# Reading a minibinder's interface with ribulose-phosphate 3-epimerase

The starting design is a helical minibinder of 91 residues that lies against the C-terminal helix of ribulose-phosphate 3-epimerase and the loops nearby. Every structure and binding outcome here is a computed prediction, and none comes from an experiment.

Target: MKSSIRISASILSADFGKLNSEIQEVEPFVDMLHVDVMDGHFVPNLTIGPAVVKCINTKLPVDVHLMISDPGKYAPEFSGHCQMISFHAELFSREKLAAMVKQTKKLGVKVGLALNPDKPISLLEPVIDKLDYILIMSVFAGFGGQKFIPETIEKIRALRARGFSGDIEVDGGINPDTIHLAYEAGANIFVAGNAIFGQADRKKAVRLLRQSLMH

Starting design: NRPVEEFKELVRKQAYAEEFDEENMRREFREFFEELEKDEEMDESDFYLVMLRSFDKLDNLRRALEAGKLSDEELEEEVERILERVERYAQ

Modelled complex:
């Protein structure tokens, strides 16, 4: 059984100089905001931290994706300003991963684990029953505008086949041509950045994503 | 606005259908949207996009109801929110 369908607009491709104006433009038409936090160490790029995230003015749920080498240190700084926090499973040994998930749940947010395209779902085995969601990267973390990697779809199918009933989020290369592939495999949260904010007509961009899910 | 009344009728029909038939629900809404898409002014409107979002919400509510994750009272509350939102954008 599939969970609630949601489109999460990634602000990575928005104009940060007028971030709340950019968010307001799409807010009536999307279901969530996706915030990509990069530290220049886990990924070779820098984005934003909690000081910027707490300035976001929205009624939408905020979904924070931590692409940072020390998520344990910084997750508490975001927890008052978002409803969802994910971090990459590859950062931790099996024993430390279980402790990290438990620690993050105590912050009062939904907790997810992210997998890069080259990481197997077996990394989630120690904690999968404790996850609120799983973030399947369909591009490698750290770069916007990448092409969707179709092989990552099989992870989504495998997770549903093993009975995972939580949310499955997909991030990377989501557009009207690819969103249906992820949906049919069992994903239900779709992160779109450039496909929305990189477009001249952002309402049309969201419309095309939803039309693809209709069919 | 005739499209808004037709959409609202479909929402109520499918929200309160005795049996959940996911394929039939999707087919009826697909046919409705395909007819609207013939009108380019409608296809590009905020109202059209709000109806698409509202269908996604209805689909999610019916799935939750069938899974036992939503009460009948909660369904009624959410359906009324959908209808109010659609009506607001019809103006």
């Amino acid at each position: 059984m599939k969970s609630s369908i949601r489109i999460s607009a990634s602000i990575l491709s928005a104009d940060f100089g007028k971030l709340n104006s950019e968010i307001q433009e799409v807010e009536p038409f999307v279901d969530m905001l996706h915030v990509d936090v990069m530290d220049g160490h886990f990924v070779p790029n820098l984005t934003i931290g909690p000081a910027v995230v707490k300035c976001i003015n929205t009624k939408l749920p905020v979904d924070v994706h931590l692409m940072i080498s020390d998520p344990g240190k910084y997750a508490p700084e975001f927890s008052g300003h978002c409803q969802m926090i994910s971090f990459h499973a590859e950062l931790f040994s099996r024993e430390k991963l279980a402790a990290m998930v438990k620690q993050t749940k105590k912050l009062g947010v939904k907790v997810g684990l992210a997998l890069n395209p080259d990481k197997p779902i077996s990394l989630l085995e120690p904690v999968i029953d404790k996850l609120d969601y799983i973030l399947i990267m369909s591009v490698f973390a750290g770069f916007g505008g990448q092409k969707f990697i179709p092989e990552t779809i099989e992870k989504i199918r495998a997770l549903r086949a093993r009975g995972f009933s939580g949310d499955i989020e997909v991030d990377g290369g989501i557009n009207p041509d690819t969103i249906h592939l992820a949906y049919e495999a069992g994903a239900n949260i779709f992160v779109a950045g450039n496909a929305i904010f990189g477009q001249a007509d952002r309402k049309k961009a969201v419309r095309l994503l939803r039309q693809s899910l209709m069919h | 606005n005739r499209p808004v009344e037709e959409f609202k009728e479909l929402v109520r029909k499918q929200a309160y259908a005795e049996e959940f038939d996911e394929e039939n629900m999707r087919r009826e809404f697909r046919e409705f949207f395909e007819e609207l898409e013939k009108d380019e002014e409608m296809d590009e409107s905020d109202f059209y996009l709000v109806m698409l979002r509202s269908f996604d919400k209805l689909d999610n509510l019916r799935r939750a109801l069938e899974a036992g994750k939503l009460s009948d009272e909660e369904l009624e509350e959410e359906v009324e929110r959908i209808l109010e939102r659609v009506e607001r954008y019809a103006q």

The binder's fourth helix runs across target F29, R207 and R210, while its second helix meets target Y183, Q211 and M214. Each candidate carries one or two swaps and is compared with the reference, the best design so far.

## E44W+R53Q

Is predicted binding better after E44W+R53Q, or not? It is worse. Binder E44 only grazes target R207, but binder R53 forms a salt bridge with target D31 and hydrogen bonds to the backbone of P28 and V30. The candidate has no reliable placement. Losing arginine's charge and reach is a plausible cause, though the two swaps cannot be separated.

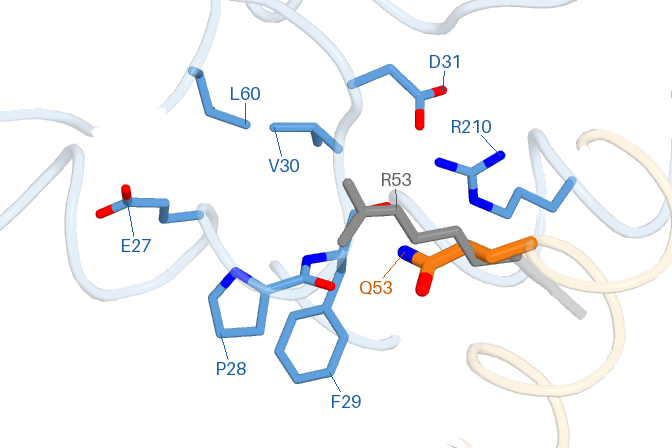
R53Q overlaid on the reference pose near target P28, V30 and D31, with the old side chain gray, the new one orange and target residues blue. In every panel, a dashed line is a polar contact in that particular model; only those that persist from model to model count as bonds in the text.

## R63A

Is the R63A candidate expected to bind worse? No, about equally. Binder R63 gives up its hydrogen bond to target Y183, and the alanine merely brushes target M1 and K2. That bond appears dispensable, but with no gain the starting design remains the reference.

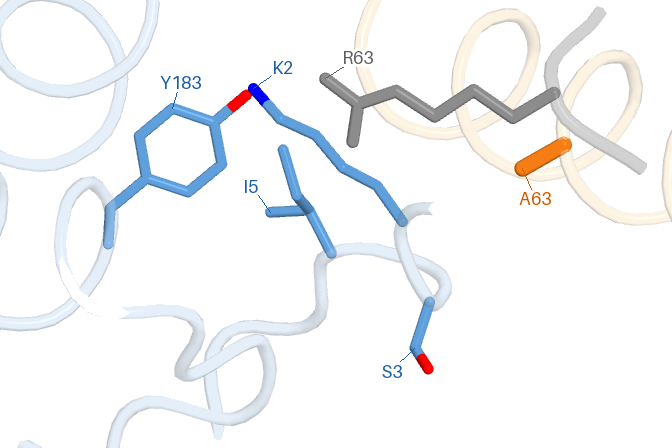
R63A beside target K2, S3, I5 and Y183.

## R30I

Does R30I weaken or strengthen modelled binding? It weakens it. Binder R30 rests against H215, the target's last residue, and with isoleucine no dependable pose emerges. A short, branched hydrocarbon may suit this chain end less than a flexible polar side chain.

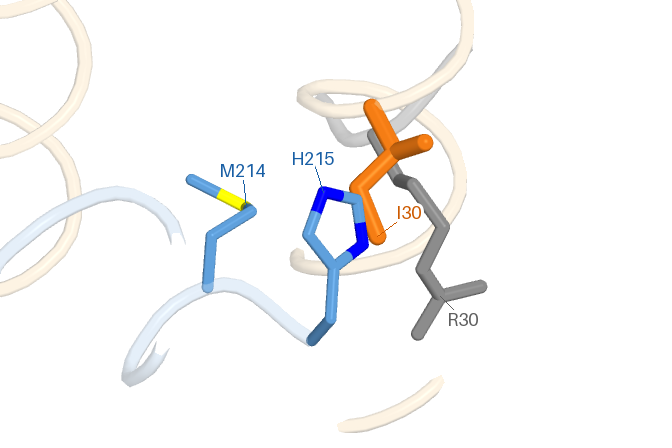
R30I overlaid on the reference pose by target M214 and H215.

## R30L

What is the call on R30L: keep, cut or indifferent? Cut, as predicted binding worsens. Replacing the arginine beside target H215 with leucine also leaves the pose uncertain. Leucine branches farther from the backbone than isoleucine, so their shared nonpolar character is the likelier problem.

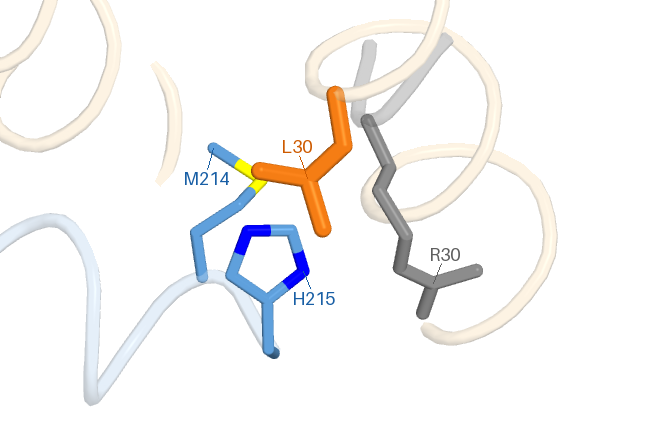
R30L overlaid on the reference pose by target M214 and H215.

## D56F+R63F

What does D56F+R63F do to predicted affinity? It raises it, and this candidate becomes the reference. Binder position 56 trades a salt bridge with target R210 for a ring packed among I5, R210, L213 and M214. Binder F63 leaves target Y183 for M1 and K2, and binder L52 gains contact with target M214. Covering a largely hydrophobic patch probably helps, although the gain belongs to the pair.

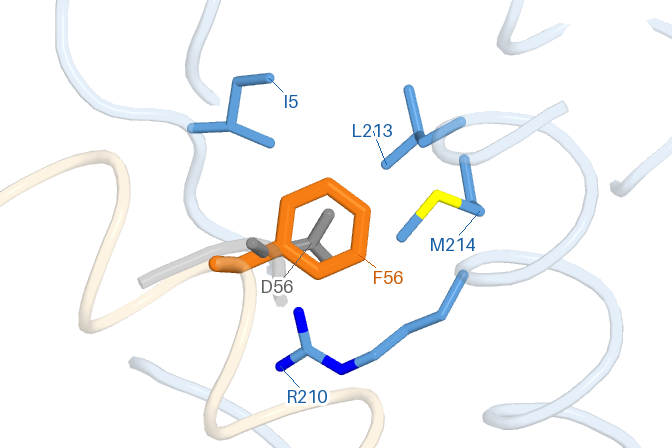
D56F among target I5, R210, L213 and M214.

## R26E+F56N

Is computed binding better after R26E+F56N? No, it is far worse, and the binder cannot be placed with confidence. In the reference, binder R26 hydrogen bonds to target Y183 and the backbone of L213. Glutamate cannot donate such bonds, while asparagine at binder position 56 offers a small polar group to a hydrophobic patch. Either change could be responsible.

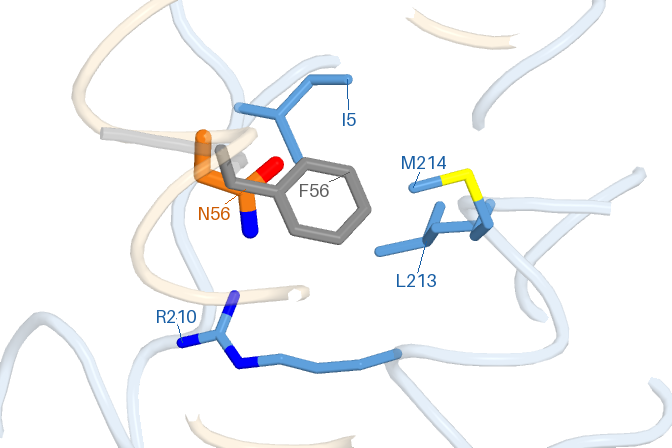
F56N overlaid on the reference pose among target I5, R210, L213 and M214.

## R26L+F33Y

Is R26L+F33Y predicted to bind worse? Yes, much worse, with no trustworthy pose. Leucine cannot make the hydrogen bonds of binder R26, and tyrosine adds a hydroxyl to the ring that rests on target M214. Both are plausible costs, and this candidate does not distinguish them.

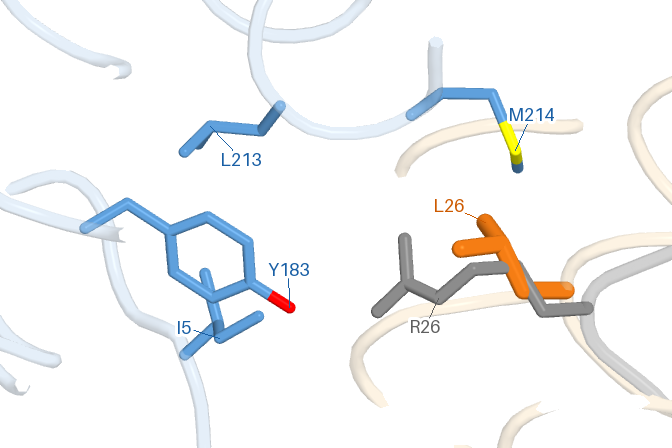
R26L overlaid on the reference pose near target Y183, L213 and M214.

## F55E

Does F55E weaken or strengthen predicted binding? It weakens it. Binder F55 lies against target M214, and the glutamate version finds no convincing placement. Methionine offers a carboxylate no charged partner, so the swap probably sacrifices nonpolar packing for little return.

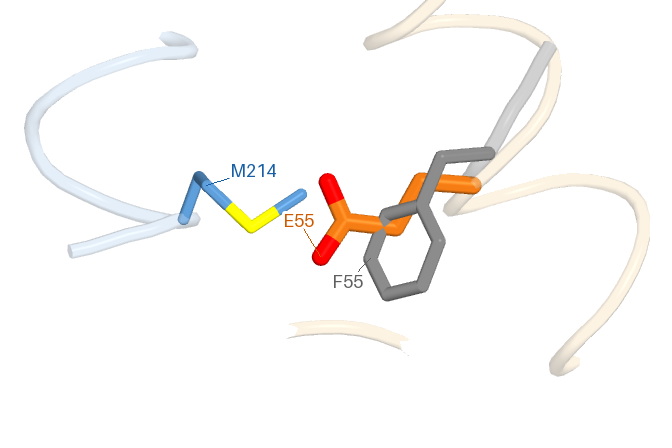
F55E overlaid on the reference pose beside target M214.

## R26W

Should R26W be kept, cut or shrugged off? Cut, because modelled binding falls sharply and the pose is unresolved. Here binder position 26 changes alone. Tryptophan is rigid and has a single side-chain donor, so it probably cannot bridge target Y183 and the L213 backbone as arginine does.

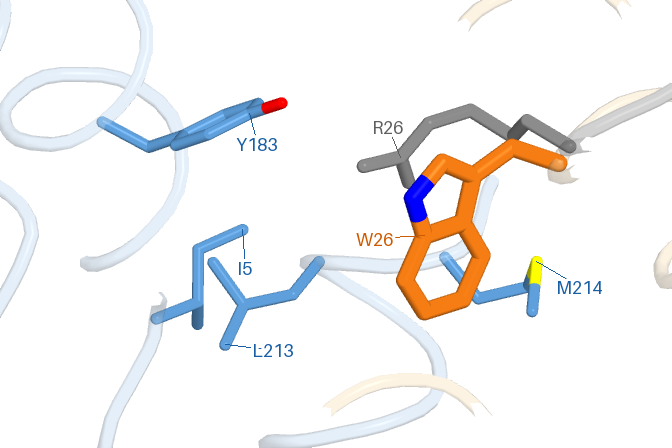
R26W overlaid on the reference pose near target Y183, L213 and M214.

## E37Q

What does E37Q do to expected affinity? It greatly reduces it. Binder E37 hydrogen bonds to target Q211 and H215 in the reference, whereas glutamine yields no reliable pose. The two side chains are nearly the same size, which suggests that the charge or the paired acceptor oxygens matter.

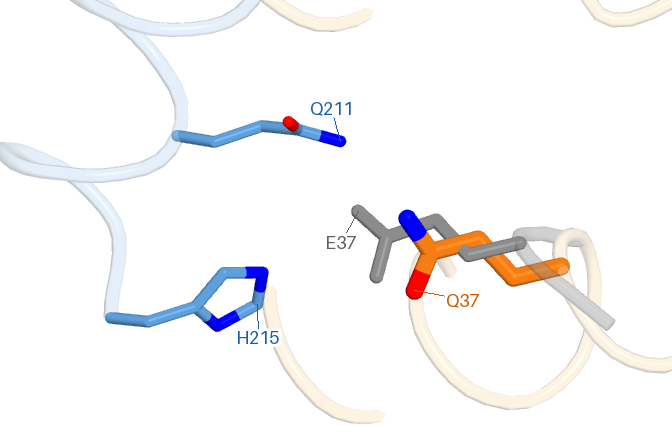
E37Q overlaid on the reference pose by target Q211 and H215.

## E34N

Is predicted binding better after E34N, or not? It is essentially unchanged, so the reference stands. Binder E34 leans on target H215, which the shorter asparagine scarcely reaches. Binder E37 also loses its bond to that histidine, hinting that its bond to target Q211 is the more important one.

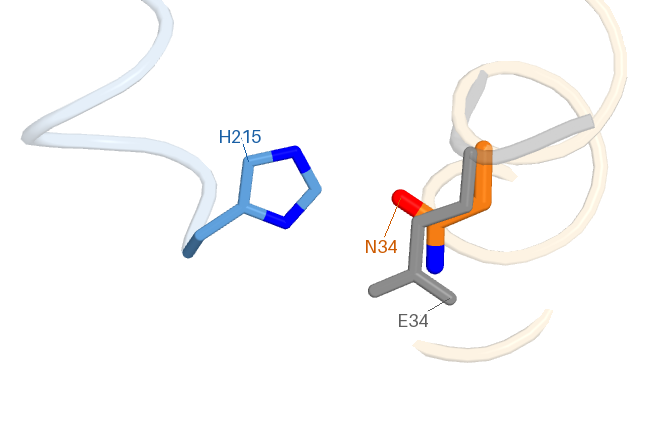
E34N beside target H215.

## F56L

Is the F56L candidate expected to bind worse? Yes, far worse. Binder F56 spans target I5, R210, L213 and M214, and with leucine the placement becomes uncertain. Hydrophobicity alone seems insufficient in this reference, where the patch may need the breadth of an aromatic ring.

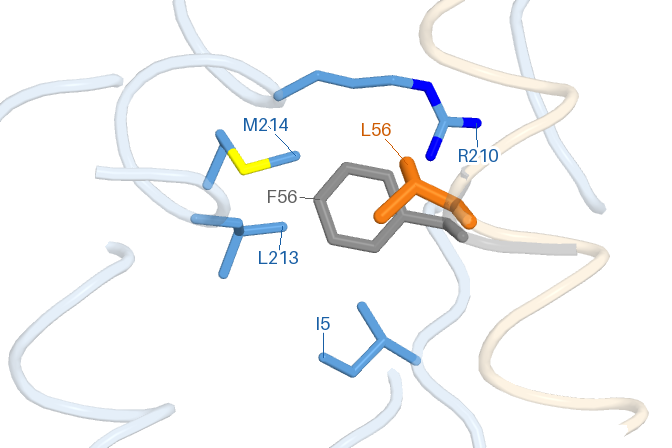
F56L overlaid on the reference pose among target I5, R210, L213 and M214.

## R30E

Does R30E weaken or strengthen computed binding? Neither, and it is not carried forward. Binder R30 only skims target M214 and H215 in this reference, and the glutamate skims target G198 in a different pose. The result fits a preference for polar residues here, but the shift makes it weak evidence about the original interface.

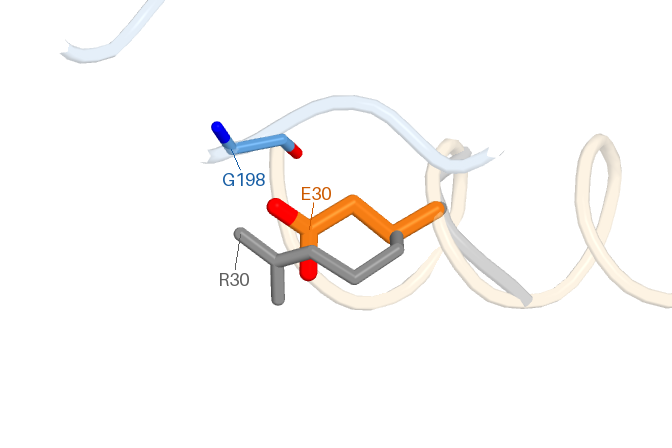
R30E near target G198, with the old binder laid onto the new pose.

## L52M+Y89F

Keep, cut or indifferent on L52M+Y89F? Indifferent, as predicted binding is flat and the reference stays. Binder M52 retains leucine's contacts with target R210 and M214 but loses Q211. Binder F89 settles against target P28, which tyrosine only grazes, and binder R30 gains packing with target M214. These modest changes may cancel, or may each matter little.

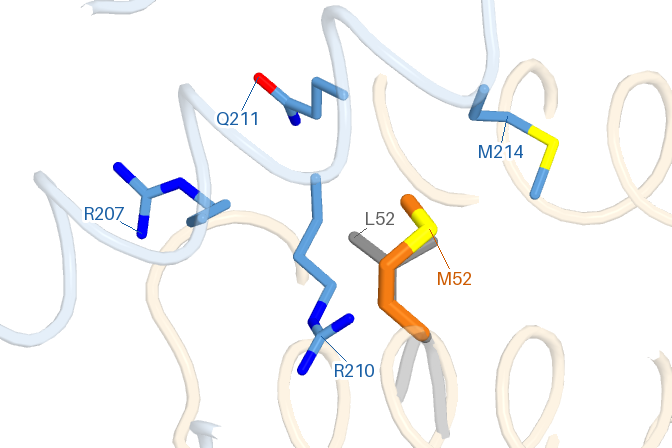
L52M among target R207, R210, Q211 and M214.

## L49M

What does L49M do to modelled affinity? It leaves it about the same, so leucine stays. Both side chains nestle among target F29, K203, V206 and R207, suggesting that either nonpolar shape fits. Nearby contacts shuffle without net benefit, including a new backbone hydrogen bond from binder E44 to target K203.

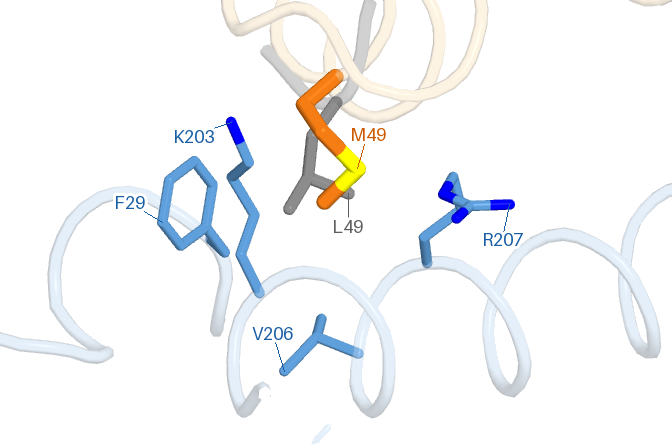
L49M among target F29, K203, V206 and R207.

## N60V

Is predicted binding better after N60V? No, it is much worse. Binder N60 touches target S4 and hydrogen bonds to the backbone of I5, while valine gives no dependable pose. Its side chain cannot make that bond and is also a modest helix former, so it probably holds this loop poorly.

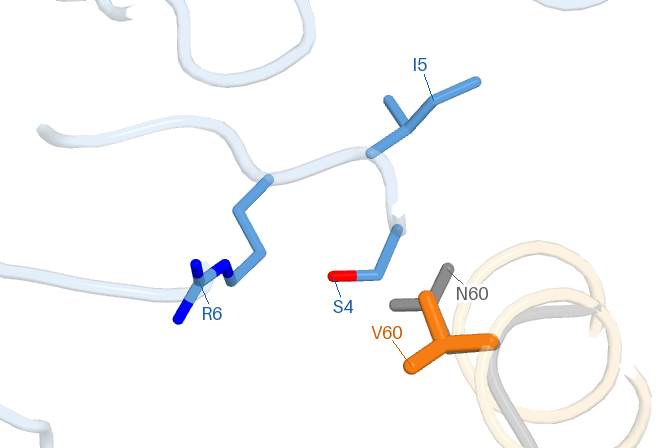
N60V overlaid on the reference pose by target S4, I5 and R6.

## D43L

Is D43L predicted to bind worse? No, far better, and it becomes the reference. Binder D43 has a salt bridge with target R207 and a hydrogen bond to Q211. Leucine gives up both, but keeps the backbone bond to R207 and packs against that residue, whose long stem can suit a nonpolar partner. Binder R26 also gains a bond to the backbone of target M214, which may contribute, while binder E37 loses its bond to target H215.

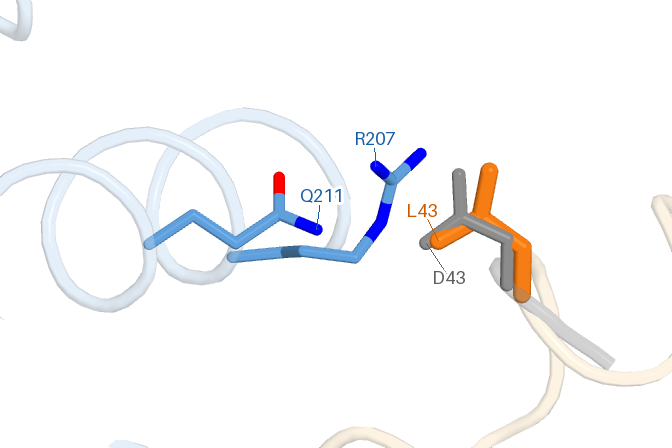
D43L beside target R207 and Q211.

## D59L

Does D59L weaken or strengthen predicted binding? It strengthens it greatly, and the swap is kept. Aspartate and leucine both make only glancing contact with target I5, so direct contacts do not explain the gain. Elsewhere, binder E22 gains a salt bridge with target K2, and binder F63 reaches target I5. Leucine favors helices more than aspartate does and may steady this stretch.

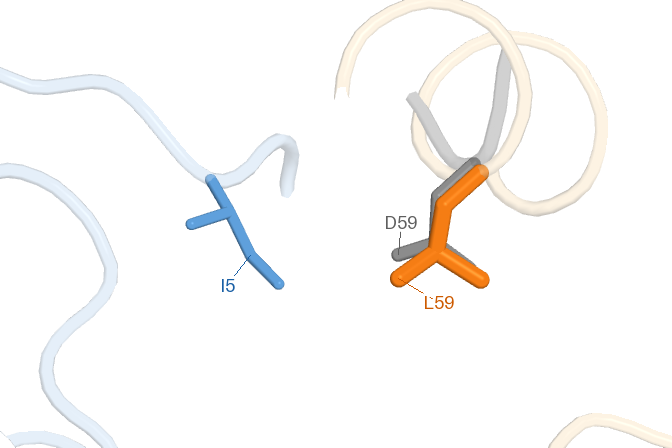
D59L beside target I5.

## D43L+D56F+D59L+R63F

The best design overall carries these four swaps. It is predicted to bind far better than the start, with a confidently modelled interface.

Final design: NRPVEEFKELVRKQAYAEEFDEENMRREFREFFEELEKDEEMLESDFYLVMLRSFFKLLNLRFALEAGKLSDEELEEEVERILERVERYAQ

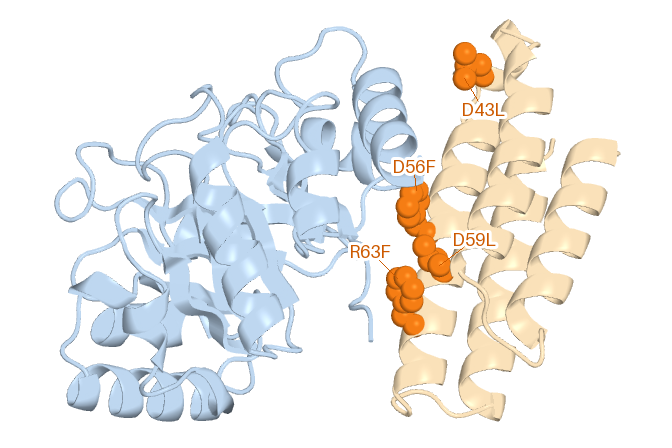
The final complex, with the target pale blue, the binder pale orange and the side chains that differ from the start as orange spheres.

What does this target want from a binder? The predictions favor nonpolar cover around target I5, L213 and M214, with phenylalanine at binder positions 55 and 56. They also favor leucine over aspartate at binder positions 43, against target R207, and 59, where the benefit seems indirect.

Around that packing, they favor specific polar partners: binder R26 for target Y183 and the L213 backbone, binder E37 for target Q211, and binder N60 for the target's I5 backbone. Binder R53, facing target D31, probably belongs with them, though it changes only as part of a pair.

Binder positions 34, 49, 52, 63 and 89 tolerate the swaps tried. The predictions argue against isoleucine or leucine at binder position 30, glutamate at 55, a smaller side chain in place of F56, and replacing the polar partners, even with a residue of similar size.